Researcher: The target is a CGCGG family rSAM-modified RiPP protein from Halobacteria: MTTDSRPADHDRETPDSATDRVHDTSWSANLEHPRHAADRDLVVSEAVAAVEHTTAGHHVNLVTHGDHGHPETYLYDALAERFDGVAYEYVEQCGCGGHVTRVYVE

The starting binder is a nanobody: EVQLVESGGGLVQPGGSLRLSCAASGSIDHFGDMAWYRQAPGKGRELVAGIQFAGFPDYADSVKGRFTISRDNAKNTLYLQMNSLRPEDTAVYYCAFGDGGSLEEDAFDYWGQGTLVTVSS

Predicted starting complex, target first:
């Protein structure tokens, strides 16, 4: 099995995740892909990236994979540690099975 | 990789109805964002209606009350029921699929080839 992780390194906006793009409106970050189910640290890192890439005056709904349980057990401490004074609230578990946390970016 | 195939377009008189379908296939996460966009001759492409992966449907103001979007998650198929059609609804209608977190055009990674809707007496 090869360790080559990419086809070319010449004109990349290479992240295939919306969490690496700056959002000038309120939006929802889908953290329920199979890769997220397999990797809780990825959920945390992409949740942080989603908040970082949400412009002031907007919110992001972090929809985290249900396999990791309620996000209060693993995500909220990371958000509070990374973002001083950030406001967030648990909204609901969606029909998709994911847990919805709304983070308000000032 | 996602492939999208639209169907259901055609010629219809004003006041008529059409139902568009978009079958999605390939390597799909089950709950992507999906939308219908349309482009009339000489105009830019505009959102008609969409469903975010976890959200309610949203509609352009010009079609509210006349069009209904729905999705069959088991078949990965998006539908657009178009009632009370008007000549200004004449356009090529495109299905879009993405994971960008919104219904804005740049949030969609995959687009169909389009299906033509003509509303004319």
């Amino acid at each position: 099995m090869t360790t080559d992780s990419r086809p070319a390194d010449h004109d990349r906006e290479t992240p295939d995740s919306a969490t690496d793009r700056v959002h000038d409106t309120s939006w929802s970050a889908n953290l329920e892909h199979p890769r997220h189910a397999a990797d809780r640290d990825l959920v945390v890192s992409e949740a942080v990236a989603a908040v970082e890439h949400t412009t002031a005056g907007h919110h992001v709904n972090l929809v985290t994979h249900g396999d990791h349980g309620h996000p209060e057990t693993y995500l909220y401490d990371a958000l509070a540690e990374r973002f001083d004074g950030v406001a967030y609230e648990y909204v609901e578990q969606c029909g998709c099975g994911g847990h919805v946390t709304r983070v308000y970016v000032e | 990789e996602v492939q999208l195939v639209e169907s259901g377009g055609g010629l219809v008189q004003p006041g008529g109805s059409l139902r568009l379908s978009c079958a999605a296939s390939g390597s799909i996460d089950h709950f992507g964002d999906m939308a219908w966009y349309r482009q009339a001759p000489g105009k830019g492409r505009e959102l008609v209606a969409g469903i975010q992966f976890a959200g309610f449907p949203d509609y352009a103001d010009s079609v509210k009350g006349r069009f209904t979007i729905s999705r069959d998650n088991a078949k990965n198929t998006l539908y657009l029921q178009m009632n009370s059609l008007r000549p200004e609804d004449t356009a090529v209608y495109y299905c879009a699929f993405g994971d960008g977190g919104s219904l804005e055009e740049d949030a969609f990674d995959y687009w169909g080839q389009g299906t033509l809707v003509t509303v004319s007496s």

Numbering each chain sequentially, how does it sit?

Modeller: Every structure and change in binding here is a prediction, not a measurement. In CDR1, F31 rests on target C96. In CDR2, F53 lies across target strand residues S28, A29, N30 and V63. In CDR3, D99 hydrogen-bonds to target N30 and H33, G100's backbone bonds to target R21, and G101 pairs backbone to backbone with target S28.

Researcher: Are the binder swaps G to P at position 100 and D to E at position 106 expected to enhance or reduce affinity?

Modeller: Expected to reduce it sharply. G100's backbone bonds to target R21, which D106 grazes, but the mutant has no reliable placement. Proline may constrain CDR3, though the swaps can't be separated.

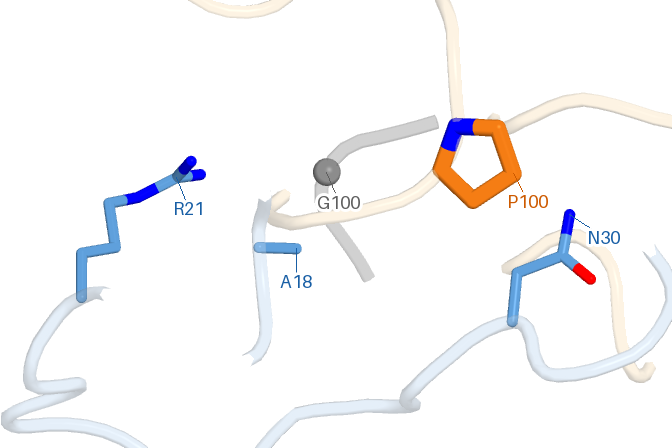
G to P at position 100 near target A18, R21 and N30, with the old side chain gray, the new orange and target residues blue. Each close-up shows one of several predicted models, with close polar atoms joined by dashes; the discussion ignores those that don't recur across predictions.

Researcher: Is D to P at position 29, with G to H at position 101, an upgrade?

Modeller: No, a large predicted downgrade, with the binding mode uncertain. D29 only brushes target P34, whereas G101 pairs with target S28. Histidine might crowd that pairing, or proline might distort CDR1.

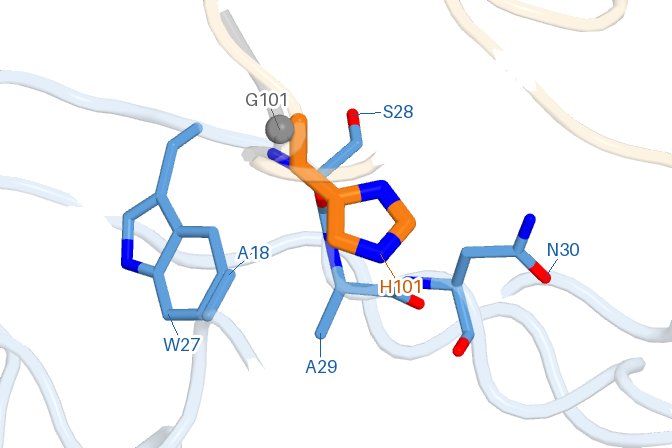
G to H at position 101, overlaid on the parent's pose, with target A18 and W27 through N30.

Researcher: D to R at position 29: good idea or bad for binding?

Modeller: Bad; predicted binding drops, and no clear pose emerges. Aspartate's faint contact with target P34 doesn't explain that, though a long, positive side chain may be unwelcome here.

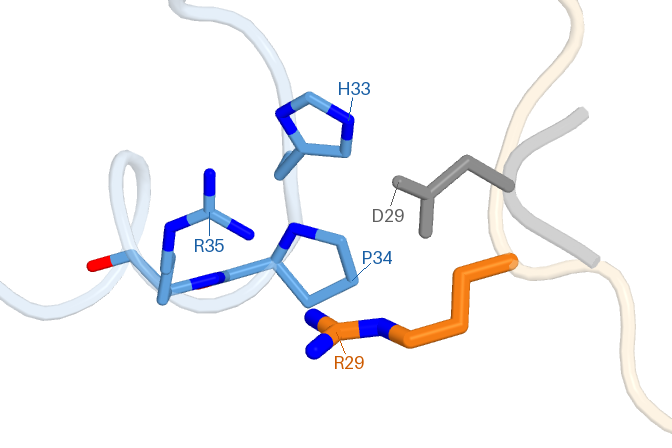
D to R at position 29, overlaid on the parent's pose, with target H33, P34 and R35.

Researcher: What does D to N at position 29 do to affinity?

Modeller: Nothing meaningful; predicted affinity holds steady. The light touch on target P34 fades, so aspartate's charge seems dispensable when the replacement is similar in size. The parent sequence stays.

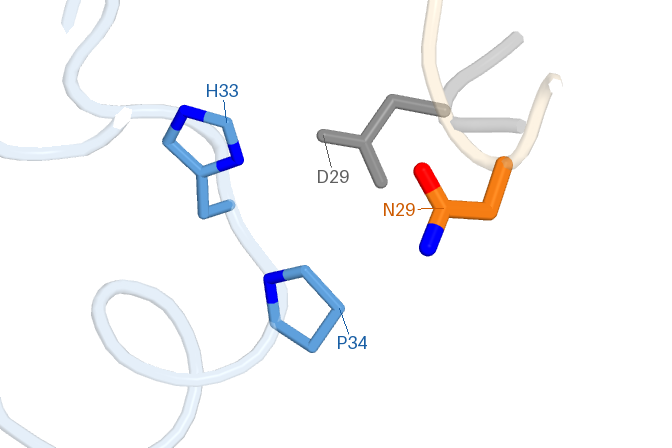
D to N at position 29, with target H33 and P34.

Researcher: Verdict on F to K at position 53 with G to A at position 101?

Modeller: Predicted to be detrimental, with no dependable pose. The mutant removes the ring covering target S28, A29, N30 and V63 and adds a methyl beside the backbone pairing with S28. Either could be responsible.

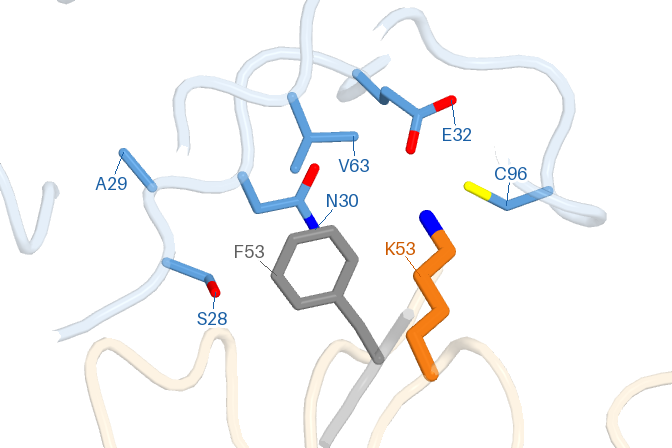
F to K at position 53, overlaid on the parent's pose, with target S28, A29, N30, E32, V63 and C96.

Researcher: Should G to Y at position 101 with E to H at position 104 enhance or reduce affinity?

Modeller: Expected to reduce it, leaving the placement unresolved. E104 has no stable target contact to lose, so suspicion falls on tyrosine's bulk where G101 meets target S28, without clearing the histidine.

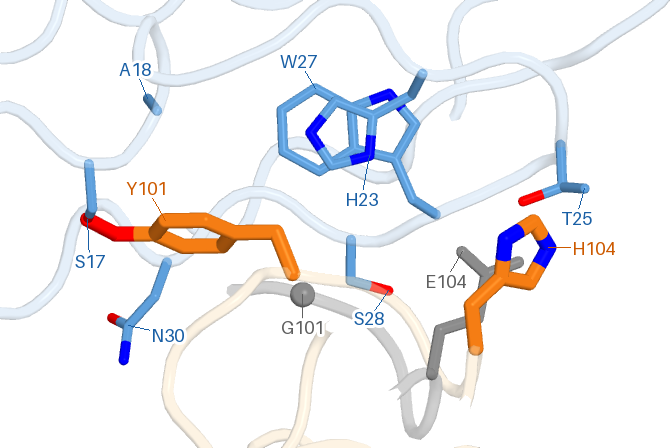
G to Y at position 101 and E to H at position 104, with target residues including H23, T25, W27 and S28.

Researcher: Is G to I at position 101 an upgrade?

Modeller: No, a large predicted downgrade, again without a trustworthy pose. This isolates the position. Glycine probably allows the close approach or backbone shape needed to pair with target S28, which fits all four replacements faring poorly.

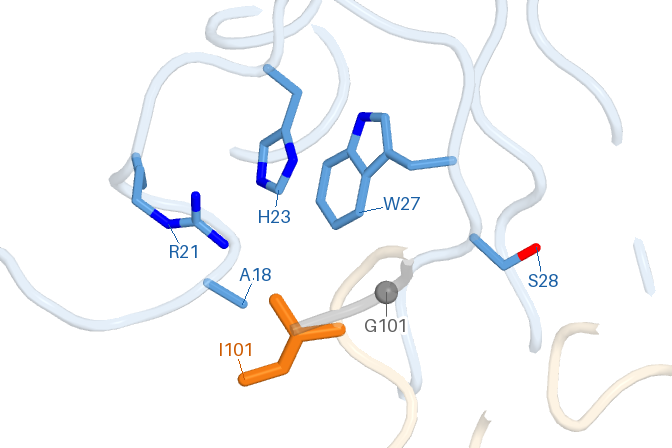
G to I at position 101, with target A18, R21, H23, W27 and S28.

Researcher: G to S at position 100 with A to W at position 107: good idea or bad?

Modeller: Good; predicted affinity rises. Position 100 trades its backbone bond to target R21 for light contact with A18, W27 and S28. Where A107 only grazed R21, W107 lies against target A18, R21 and H23. A broad ring suits arginine and histidine neighbours, but neither swap can take sole credit. Both enter the parent sequence.

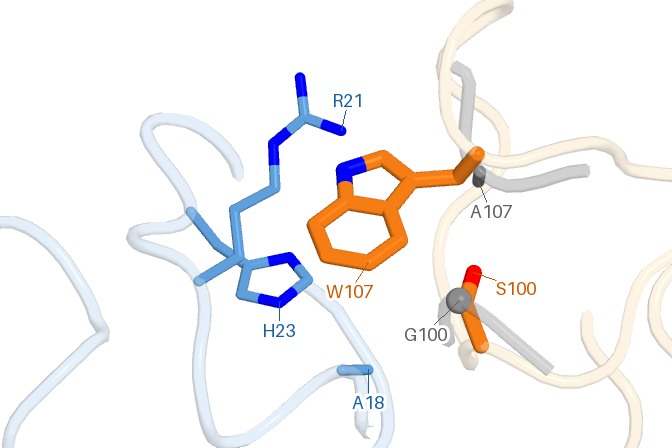
G to S at position 100 and A to W at position 107, with target A18, R21 and H23.

Researcher: What does A to I at position 54 do to affinity?

Modeller: Nothing meaningful is predicted. Alanine skims target V63 and C94, while isoleucine nestles against S28, N61 and V63. Binder Q52 gains a hydrogen bond to target N61, and binder F56 reaches target E92, but F31 loses target C96 and F53 loses target A29. The changes seem to cancel, so A54 stays.

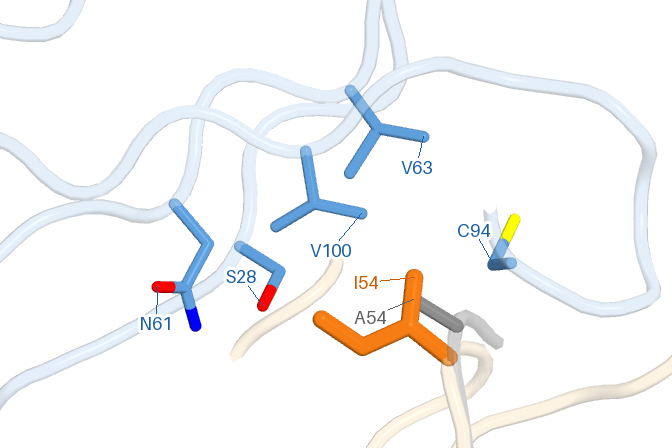
A to I at position 54, with target S28, N61, V63, C94 and V100.

Researcher: Verdict on F to L at position 53?

Modeller: Predicted to be strongly detrimental, with no convincing placement. Leucine is hydrophobic too, so the target patch of S28, A29, N30 and V63 probably needs the ring's flat breadth.

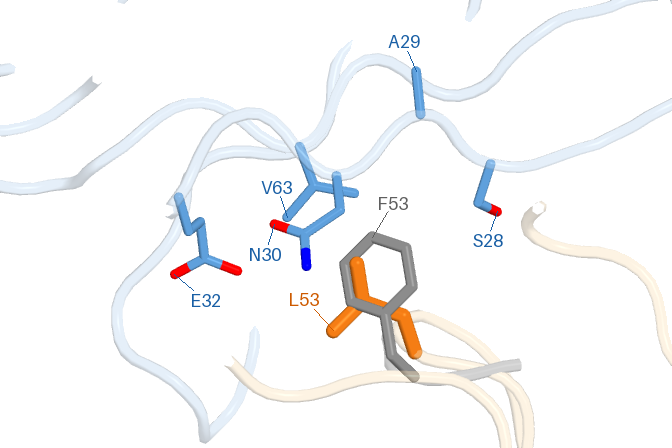
F to L at position 53, with target S28, A29, N30, E32 and V63.

Researcher: Is S to P at position 100 expected to enhance or reduce affinity?

Modeller: Expected to reduce it. Serine lightly touches target A18, W27 and S28; proline settles on N30 and the pose shifts. Binder Q52 bonds to target S28's backbone and binder E104 forms a salt bridge with target R21, but G101 loses its S28 pairing and W107 leaves target H23. Those losses apparently matter more.

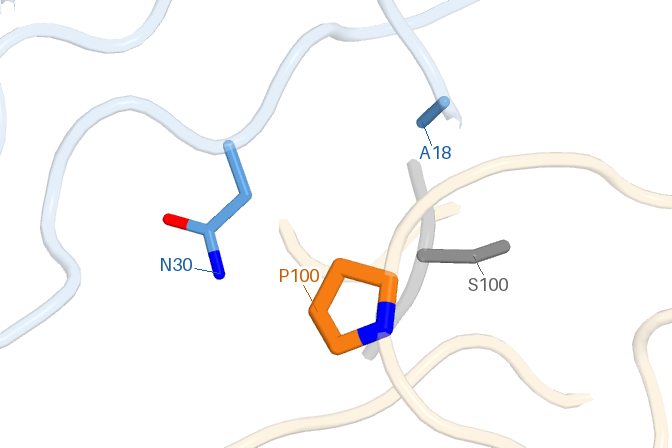
S to P at position 100, with target A18 and N30.

Researcher: Is E to D at position 104 an upgrade?

Modeller: Yes, a predicted upgrade. In the current parent, glutamate leans on target T25 but sits close to the like charge of target D24. The shorter aspartate just brushes T25, plausibly easing the repulsion. It joins the parent sequence.

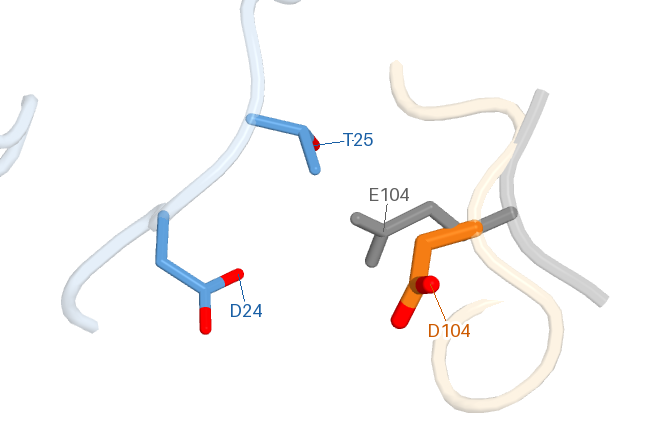
E to D at position 104, with target D24 and T25.

Researcher: F to E at position 56 with D to Y at position 104: good idea or bad?

Modeller: Bad; predicted binding drops steeply and the pose becomes uncertain. F56 covers target N61, V91 and V100, a largely nonpolar patch ill suited to a carboxylate. Tyrosine also adds bulk where D104 grazes target T25, so blame may be shared.

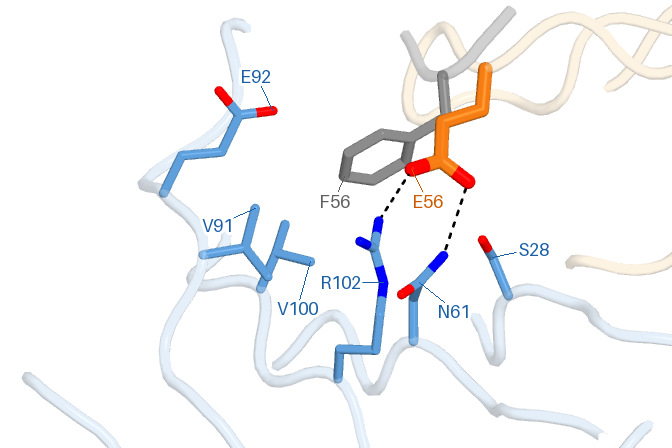
F to E at position 56, with target S28, N61, V91, E92, V100 and R102.

Researcher: What does Q to D at position 52 do to affinity?

Modeller: Raises it greatly, by prediction. Both residues hydrogen-bond to target S28, so the contacts don't explain the gain. A shorter, charged acceptor may hold that bond more firmly. D52 is carried forward.

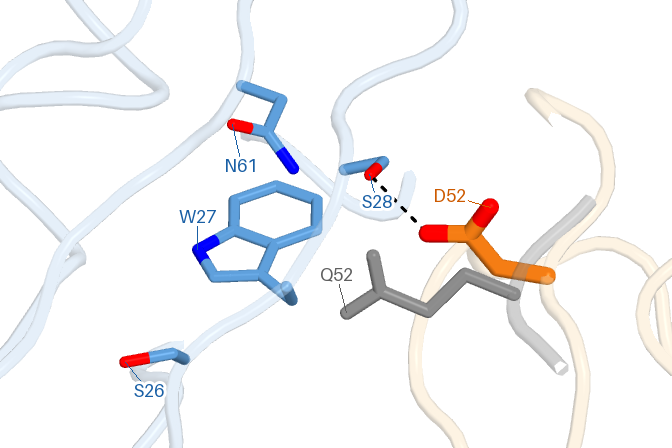
Q to D at position 52, with target S26, W27, S28 and N61.

Researcher: Verdict on S to R at position 100?

Modeller: Predicted to be strongly detrimental. Serine sits lightly among target A18, H23, W27 and S28, whereas arginine brings its positive charge close to target R21. Repulsion is the likely cause, perhaps with crowding.

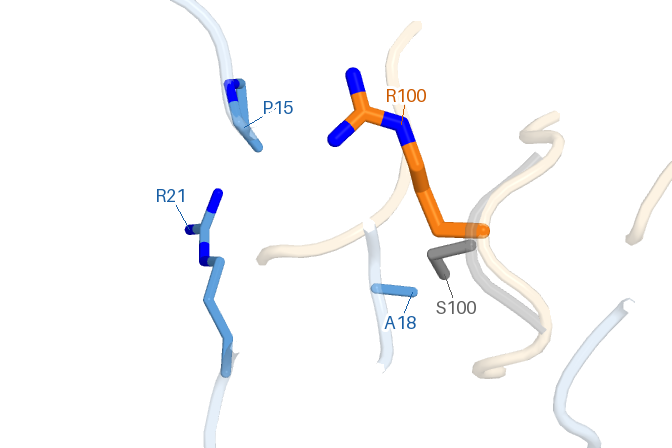
S to R at position 100, with target P15, A18 and R21.

Researcher: Should D to E at position 109 enhance or reduce affinity?

Modeller: Expected to do neither. Aspartate's marginal contact with target H10 disappears, while binder F56 picks up target E92. The position looks peripheral, and the parent sequence keeps D109.

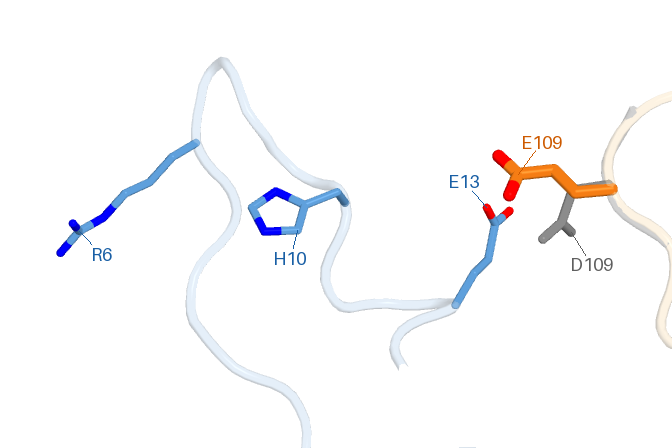
D to E at position 109, with target R6, H10 and E13.

Researcher: Is F to K at position 53, on its own, an upgrade?

Modeller: No, a large predicted downgrade. Lysine keeps target N30, reaches C96 and forms a salt bridge with E32, but abandons S28, A29 and V63. In the shifted pose, binder D99 bonds to target N30 and H33, and D52 presses against target S28. However, F31 loses target C96, G101 its S28 pairing, and W107 target A18. The salt bridge seems poor compensation for the ring.

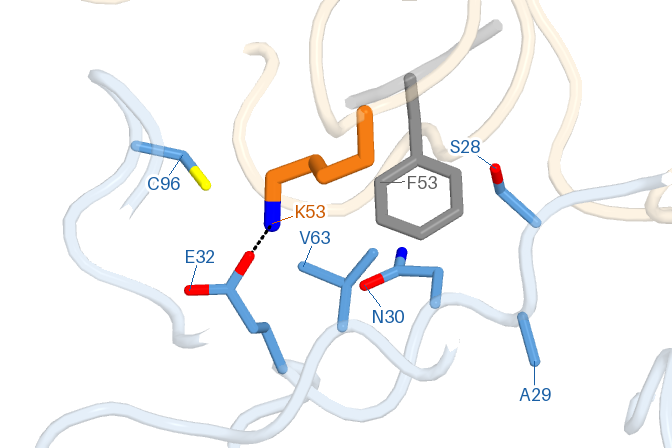
F to K at position 53, with target S28, A29, N30, E32, V63 and C96.

Researcher: Which design comes out best?

Modeller: The one combining Q to D at position 52, G to S at position 100, E to D at position 104 and A to W at position 107. Its interface is confidently modelled, and its predicted binding is far better than the start's.

Its sequence is: EVQLVESGGGLVQPGGSLRLSCAASGSIDHFGDMAWYRQAPGKGRELVAGIDFAGFPDYADSVKGRFTISRDNAKNTLYLQMNSLRPEDTAVYYCAFGDSGSLDEDWFDYWGQGTLVTVSS

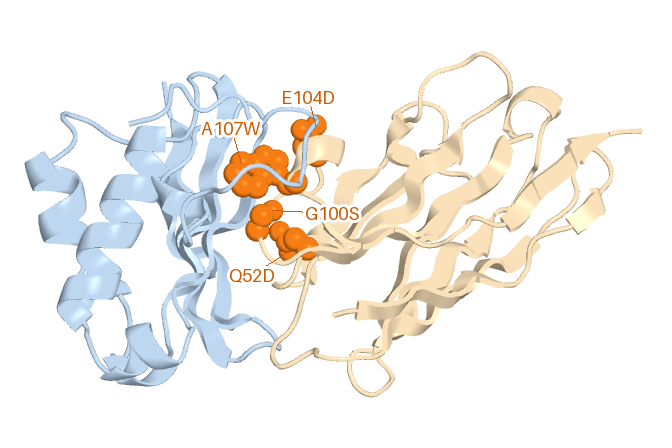
The final complex, with the target pale blue, the binder pale orange and side chains that differ from the start as orange spheres.

Researcher: So what does this target want from a binder?

Modeller: The predictions favor engaging target S28 through both a hydrogen bond from binder D52 and backbone pairing with G101. Around that sit the binder's aromatics: F53 on target S28, A29, N30 and V63; F56 on target N61, V91 and V100; F31 on target C96; and W107 on target R6, A18, R21 and H23. Only F53's ring is tested by single swaps.

They also favor a small residue such as serine at binder position 100, and aspartate over glutamate at 104, near target D24. Conservative swaps at 29 and 109 change little. Avoid replacing G101 or F53, putting proline or arginine at 100 or arginine at 29, and gaining a salt bridge at the expense of the backbone pairing and aromatic contacts.